# Designing a minibinder for a STAS/SEC14 domain protein

The target was a STAS/SEC14 domain-containing protein from Cytophagales.

Target sequence: MERIYESKFQSYTLDQDKSYLQAHWSDESEMMVDQDFKDEMEAELKYVEAYKVTKYLIDTLKFGFVINPALQAWTDKHINKKLDELGLQKLAYIVSQDFISQLSIKQTMNESEKQNYETRFFTSLEEAEAWLFA

Starting binder: QASAPQQLGRRLLAEAKEIEREEGSTRDLRRRIEVYEEYAQLFEEGDEAVSSGESEFILFLLSVYNFIKRLLQ

Structure prediction before any mutation:
Amino acid sequence: MERIYESKFQSYTLDQDKSYLQAHWSDESEMMVDQDFKDEMEAELKYVEAYKVTKYLIDTLKFGFVINPALQAWTDKHINKKLDELGLQKLAYIVSQDFISQLSIKQTMNESEKQNYETRFFTSLEEAEAWLFA
Amino acid sequence: QASAPQQLGRRLLAEAKEIEREEGSTRDLRRRIEVYEEYAQLFEEGDEAVSSGESEFILFLLSVYNFIKRLLQ
């Protein structure tokens, strides 16, 4: 895997042979303003498109940014719609065990009517990768 | 009925308000409470954008969860 992007808020690493992208949010994400988040989401879209990413992992263990509803609407309109069209197949979130227990989420939370790709939550990289490449 | 993410959000909001009562308000705590209340109103109204953006709502919940856990350490 190769690091292809780094900001103070997150990094991307790529395994191009596997069409596999990892995002790792940093604890500096808490200090973002809305424009910083938009810039990071544009970077996400750029790299998913450029490398034809089909397997995507997002490490949220340190994520701290407050996404308000207006920013959610912006993300859906300008980012998520395009991601859905680009051939992504699986998205894995890494979360803490305590968070996933409280959330009581089924591993497949991707609301079939809204996305062409499947989304699941894991508490380890190893488990997430086993699912991504199953 | 409220989805699993919405149910978690209600619990996180209650915890944030309890911290505010016991320890006093901070700008960061108050902002998270206010943003959650904005989400809650939109869910109540059946807003299509918040319904279609569940992943971003979960990321918001993650940020609140991580914030609260850091305060309790």

All structures and binding outcomes described here came from computer prediction, and none was measured in a laboratory.

## The binder's helix 2 and its neighbors

Step 1 was Arg32Ile+Glu56Leu. In the binder's helix 2, Arg32 formed a salt bridge with target Glu30, hydrogen-bonded to the Gly64 backbone and lay against Val66. Glu56, in helix 4, touched target Gln72 and Thr75 and hydrogen-bonded to Asn80, close to the like-charged Asp76. Predicted affinity fell sharply. Ile32 only grazed Val66, while Leu56 retained the packing on Gln72 and Thr75. Lost polar bonds were a plausible cost, but neither change could be blamed alone.

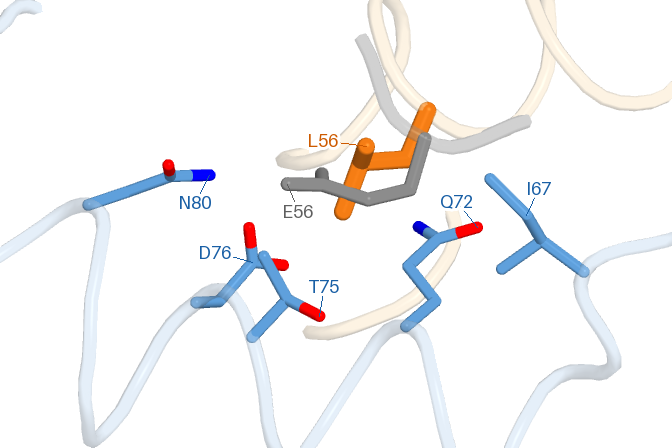
Glu56Leu beside target Gln72, Thr75, Asp76 and Asn80, with the old side chain gray, the new one orange and target residues blue. In every panel, a dashed line is a polar contact in that particular model; the text goes by what most predictions agree on, which may be fewer bonds.

Step 2 tried Glu38Asp+Tyr65Glu on the starting design. Binder Glu38 rested on target Pro69, and Tyr65, in helix 4, hydrogen-bonded to Asp98 and packed against Asp98 and Phe99. The ranking hardly moved. Asp38 still reached Pro69, and Glu65 bonded to target Ser96 and the Phe99 backbone, perhaps offsetting its repulsion from Asp98.

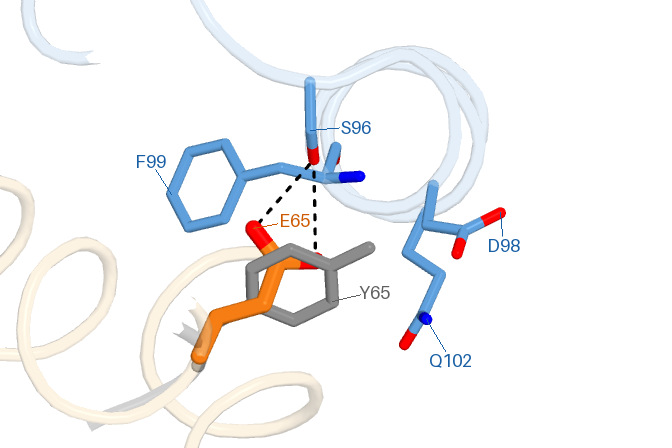
Tyr65Glu with target Ser96, Asp98, Phe99 and Gln102.

Step 3 made Arg32Gln alone, replacing the binder's link to target Glu30, Gly64 and Val66. The calculation strongly disfavored it. Gln32 still lay against Val66 but made neither polar bond, and binder Tyr39 lost its packing on target Ile67. Arginine's reach and positive charge probably helped hold helix 2 in place.

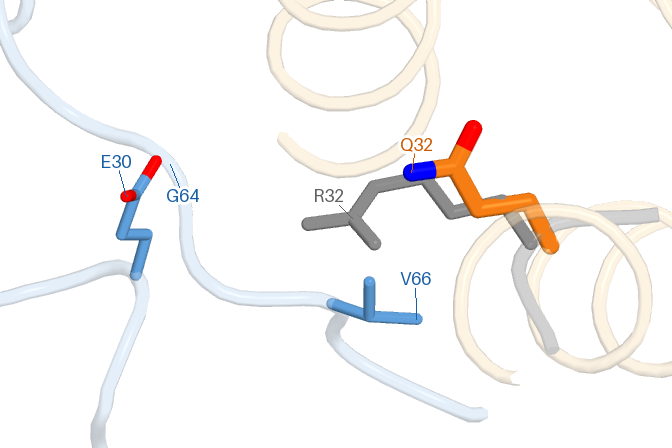
Arg32Gln near target Glu30, Gly64 and Val66.

In step 4, Arg32Tyr+Asn66Val replaced the same arginine along with a helix 4 asparagine that hydrogen-bonded to the backbone of target Phe63. The pair ranked far worse. Tyr32 touched only Val66 of the target, and the binder's new Val66 merely brushed Phe63. Losing the arginine may have been enough to explain this, leaving the asparagine's contribution uncertain.

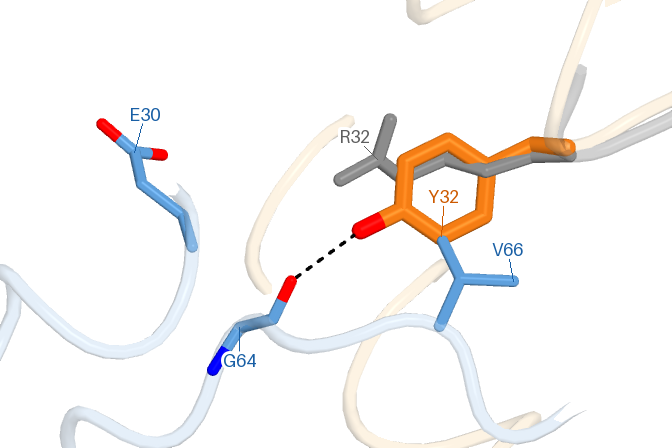
Target Glu30, Gly64 and Val66 around Arg32Tyr.

Step 5 combined Val50Ile+Tyr65Phe. The backbone of binder Val50, in helix 3, hydrogen-bonded to target Gln72, while Tyr65 bonded to Asp98 and leaned on Phe99. Predicted binding was essentially unchanged. Ile50 met target Pro69 instead, and Phe65 packed against Asp98, Phe99 and Gln102. The added packing may have compensated for the missing hydrogen bonds.

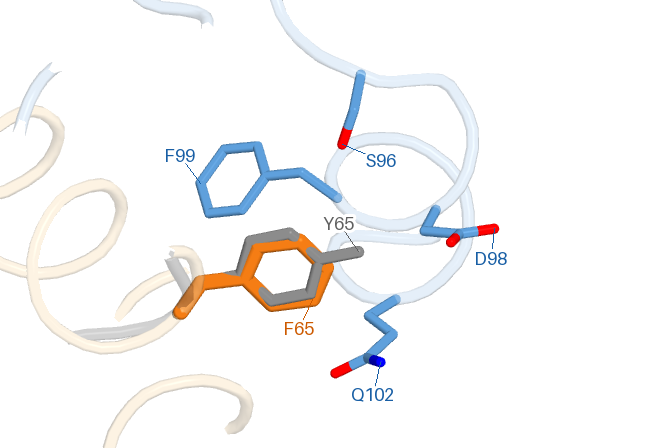
Tyr65Phe among target Ser96, Asp98, Phe99 and Gln102.

## Helix 1 and the contacts around target residues 66 to 72

Step 6 was Arg11Lys, in the binder's helix 1, where the arginine hydrogen-bonded to the backbone of target Gln102. It ranked level with the current lead, still the starting design. Lys11 also bonded to Gln102, suggesting that either long, basic side chain could serve.

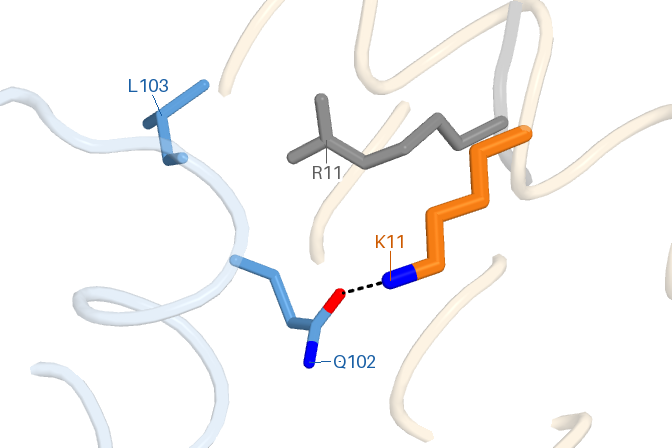
Arg11Lys next to target Gln102 and Leu103.

Step 7 introduced Phe60Gln in helix 4, where the binder's ring packed against target Val66. This was predicted to diminish binding greatly. Gln60 hydrogen-bonded to the target's Ile67 backbone and to Gln72, but the Val66 contact vanished, and binder Tyr39 lost its Ile67 packing and its Gln72 bond. The new polar bonds apparently could not make up for a well-fitted hydrophobic ring and the disturbance to its neighbor.

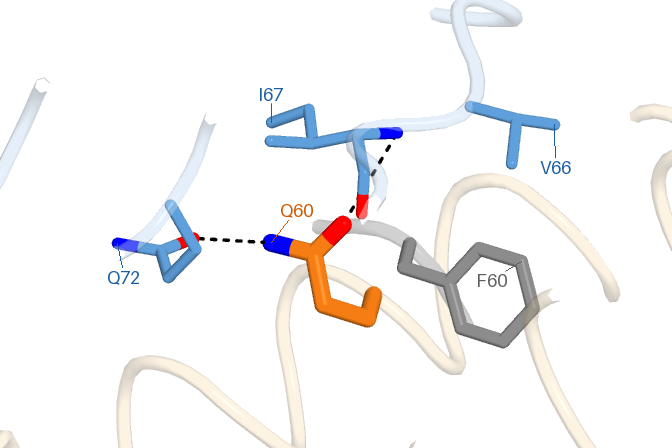
Phe60Gln with target Val66, Ile67 and Gln72.

Step 8, Arg31Ala, trimmed a helix 2 side chain that only skimmed target Asp34, Val66 and Asn68. Predicted affinity held about steady. Ala31 had no lasting contact with the target, so this arginine, unlike the adjacent Arg32, seemed to contribute little.

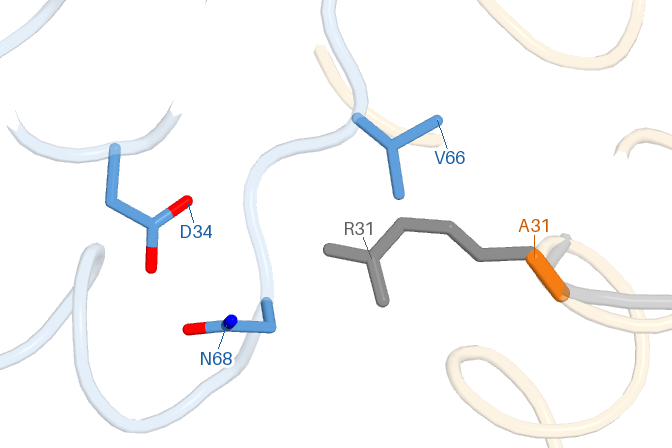
Arg31Ala and target Asp34, Val66 and Asn68.

Step 9 paired Leu42Asp+Glu56Gln. Binder Leu42, in helix 2, rested on target Pro69, and Glu56 contacted Gln72, Thr75 and Asn80 near Asp76. The design ranked lower. Gln56 kept those contacts without the charge, but Asp42 scarcely reached Pro69, and binder Tyr39 lost its bond to target Gln72. A short, charged residue probably covered the proline poorly, although that change was not tested separately.

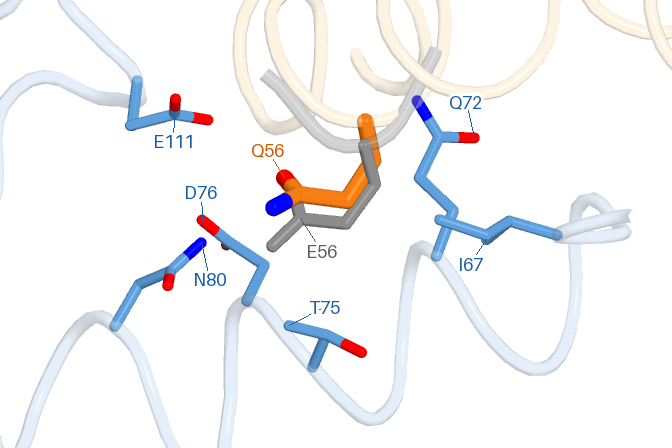
Glu56Gln with target residues including Gln72, Thr75, Asp76 and Asn80.

## Helix 4 and the target's hydrophobic surface

Step 10 was Leu62Val, at a helix 4 position that packed against target Thr60, Val95 and Phe99. Predicted affinity rose, and this design became the current lead. Val62 kept only the Phe99 contact, so the contacts alone did not explain the gain. A more compact hydrophobic side chain may have let the helix settle more comfortably.

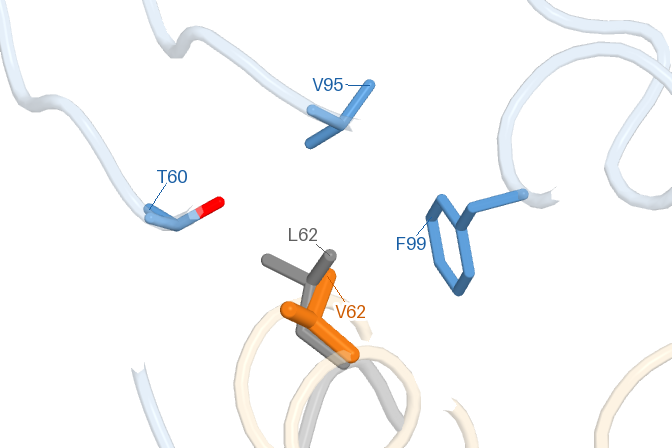
Leu62Val beside target Thr60, Val95 and Phe99.

Step 11 added Ser51Gly+Leu59Tyr to the current lead. Binder Ser51, in helix 3, had no stable target contact, whereas Leu59 sat against target Thr60, Ile67 and Tyr93. The result ranked far lower. Gly51 also stayed clear of the target. Tyr59 hydrogen-bonded to target Trp25 and packed on Trp25, Ile58, Phe63 and Ile67, while the binder's own Ile58 lost contact with Phe99. The bulky ring may have shifted helix 4, though glycine could also have loosened helix 3.

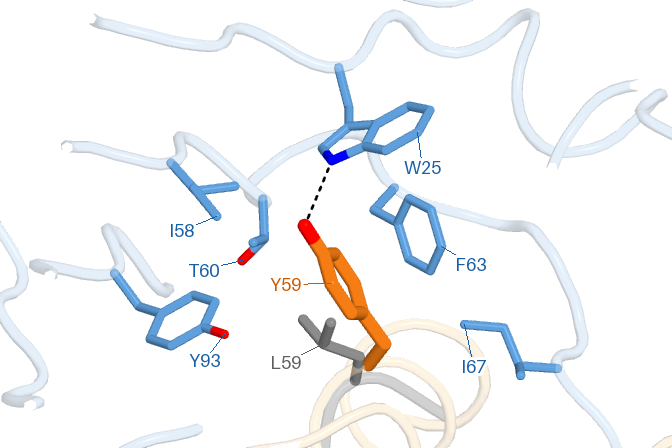
Leu59Tyr amid target Trp25, Ile58, Thr60, Phe63, Ile67 and Tyr93.

Step 12 tested Val62Asn, replacing the binder valine that touched target Phe99. It was disfavored by the calculation. Asn62 still met Phe99 and hydrogen-bonded to the side chain and backbone of target Thr60, while binder Asn66 lost a bond to the target's Leu61 backbone. Shielding an amide from water at this largely nonpolar site probably cost more than the new bonds returned.

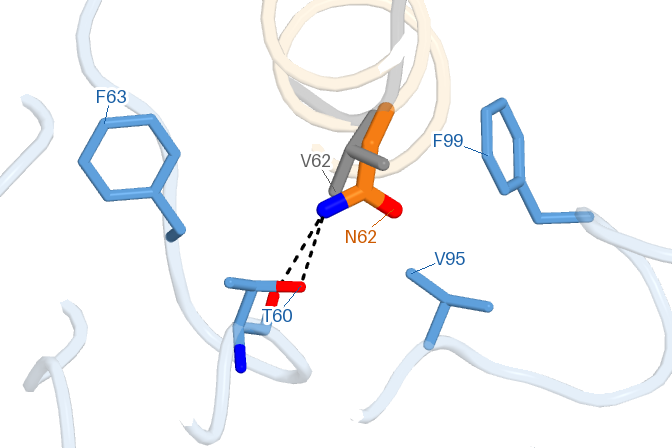
Val62Asn with target Thr60, Phe63, Val95 and Phe99.

In step 13, Glu54Asp shortened a residue at the start of helix 4 that made only glancing contact with target Asn110. The ranking stayed much the same. Asp54 gained a hydrogen bond to target Gln72 and a salt bridge with Lys114, but approached the negatively charged Asp76. Attraction and repulsion may have roughly cancelled.

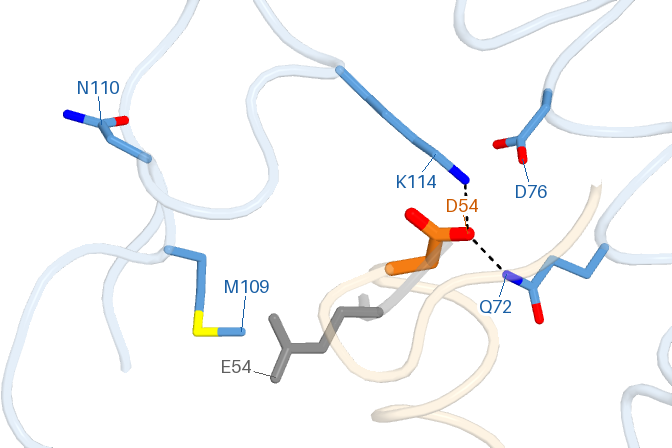
Glu54Asp near target Gln72, Asp76, Asn110 and Lys114.

Step 14 was Ile58Thr+Lys69Asn, both in helix 4. Binder Ile58 packed on target Phe99 and Phe121, and Lys69 only brushed Asp98 in the current lead. Predicted affinity fell. Thr58 still touched both rings, and Asn69 made no persistent contact. Threonine offers aromatic neighbors less hydrophobic surface, but losing a positive charge near Asp98 could also have mattered.

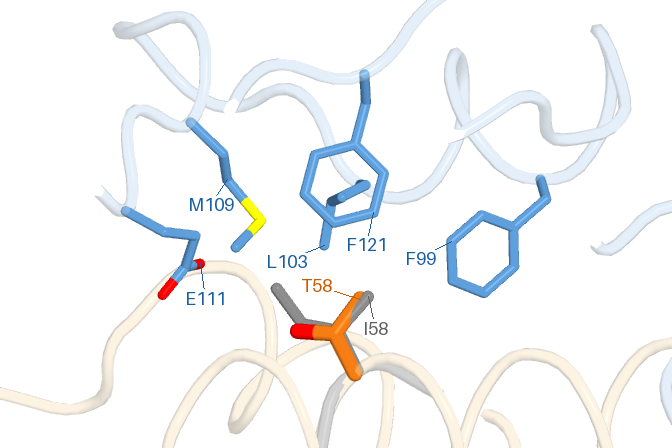
Ile58Thr with target Phe99, Leu103, Met109, Glu111 and Phe121.

Step 15, Phe60Trp, enlarged the binder ring that lay on target Val66. It ranked much worse. Trp60 reached both Val66 and Ile67, but binder Tyr39 lost its packing on Ile67, as it had with glutamine here. The site seemed to need a ring that covered Val66 while leaving room for Tyr39.

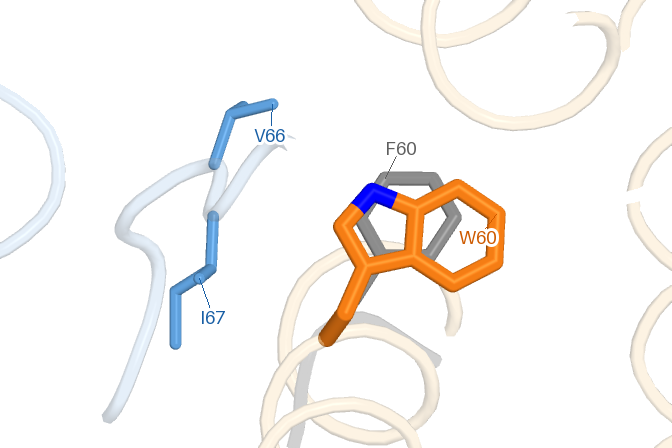
Phe60Trp against target Val66 and Ile67.

## Helices 3 and 4 near the target's Gln72 and Val66

Step 16 combined Ser52Asn+Glu56Gln. Binder Ser52, in helix 3, grazed target Glu113, and Glu56 touched Gln72 and Thr75 and bonded to Asn80, near Asp76. The calculation showed no real preference. Asn52 brushed target Glu111 and Lys114, and Gln56 kept only Gln72. Relief from Asp76's repulsion may have balanced the lost contacts. This tolerance of Gln56 also pointed toward Leu42Asp as the likelier cost in step 9.

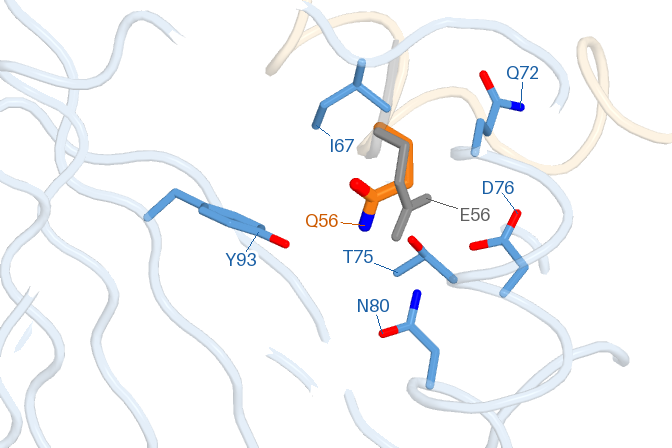
Glu56Gln shown with target Ile67, Gln72, Thr75, Asp76, Asn80 and Tyr93.

Step 17 was Phe60Tyr+Val62Ala, altering binder residues that packed on target Val66 and Phe99, respectively. The pair was predicted to diminish binding. Both contacts survived, but further along helix 4, Ser63 lost its packing on target Phe63, and Tyr65 and Asn66 each lost a hydrogen bond. The added hydroxyl may have fitted poorly, or alanine may have been too small; the step could not separate the two.

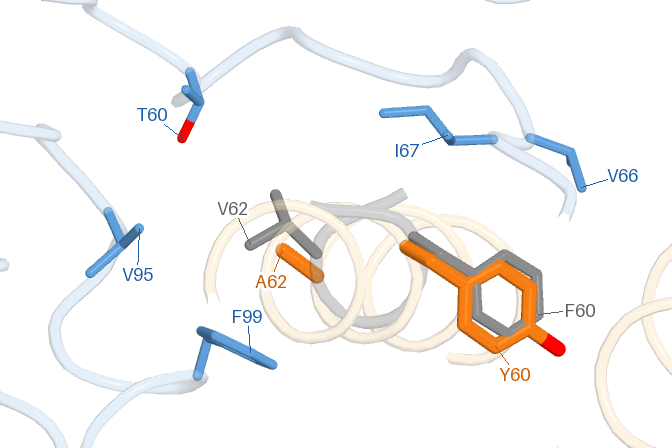
Val62Ala and Phe60Tyr with target Thr60, Val66, Ile67, Val95 and Phe99.

Step 18 tried Ala49Glu+Glu56Leu. The backbone of binder Ala49, in helix 3, hydrogen-bonded to target Gln72, and Glu56 lay against Gln72 and Thr75, bonded to Asn80 and close to Asp76. The calculation favored the pair, making it the current lead. Glu49 lightly touched target Gln72, Ala73 and Lys114, and binder Ser52 gained a hydrogen bond to Lys114. Leu56 kept the Gln72 and Thr75 packing with no charge to repel Asp76. That relief, or an acid near Lys114, may have helped, but neither change was isolated. Since Leu56 also appeared in step 1, the drop there more likely came from losing Arg32.

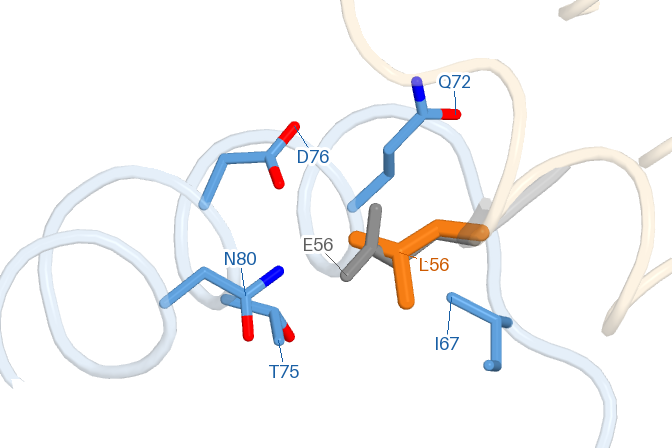
Glu56Leu alongside target Ile67, Gln72, Thr75, Asp76 and Asn80.

## The interface as a whole

The best design came from step 18 and carried Ala49Glu+Glu56Leu+Leu62Val. It ranked higher than the start, and its interface was predicted with confidence.

Final binder: QASAPQQLGRRLLAEAKEIEREEGSTRDLRRRIEVYEEYAQLFEEGDEEVSSGESLFILFLVSVYNFIKRLLQ

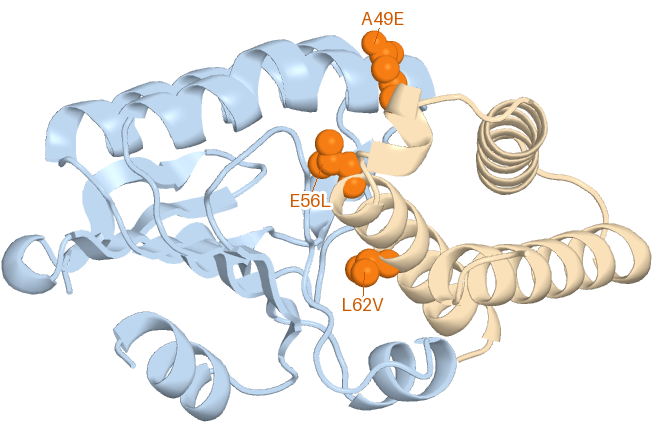
The whole final complex, with the target pale blue, the binder pale orange and side chains that differ from the start as orange spheres.

The predictions favored a closely fitted, nonpolar face on binder helix 4: Ile58 against target Phe99 and Phe121, Leu59 against Ile67 and Tyr93, Phe60 on Val66, and the compact Val62 on Phe99. Designs with polar residues or larger rings at these positions ranked lower, even when they gained hydrogen bonds. Binder Ser63 and Asn66 bordered this face with bonds to the target's backbone.

In helix 2, the predictions favored arginine at 32, which bonded to the target's Gly64 backbone and covered Val66, although its Glu30 salt bridge was absent from the final model. They also appeared to favor a hydrophobic residue at 42 over target Pro69, and room for Tyr39 to reach Ile67 and Gln72. Near target Asp76 and Lys114, the preferred combination was leucine at 56 with glutamate at 49.

Binder positions 11, 31, 38, 50, 52, 54 and 65 tolerated the changes tried, some only in pairs, with no predicted gain. What the calculations argued against most strongly was removing Arg32, replacing Phe60 with a polar or bulkier side chain, and probably crowding the site of Leu59.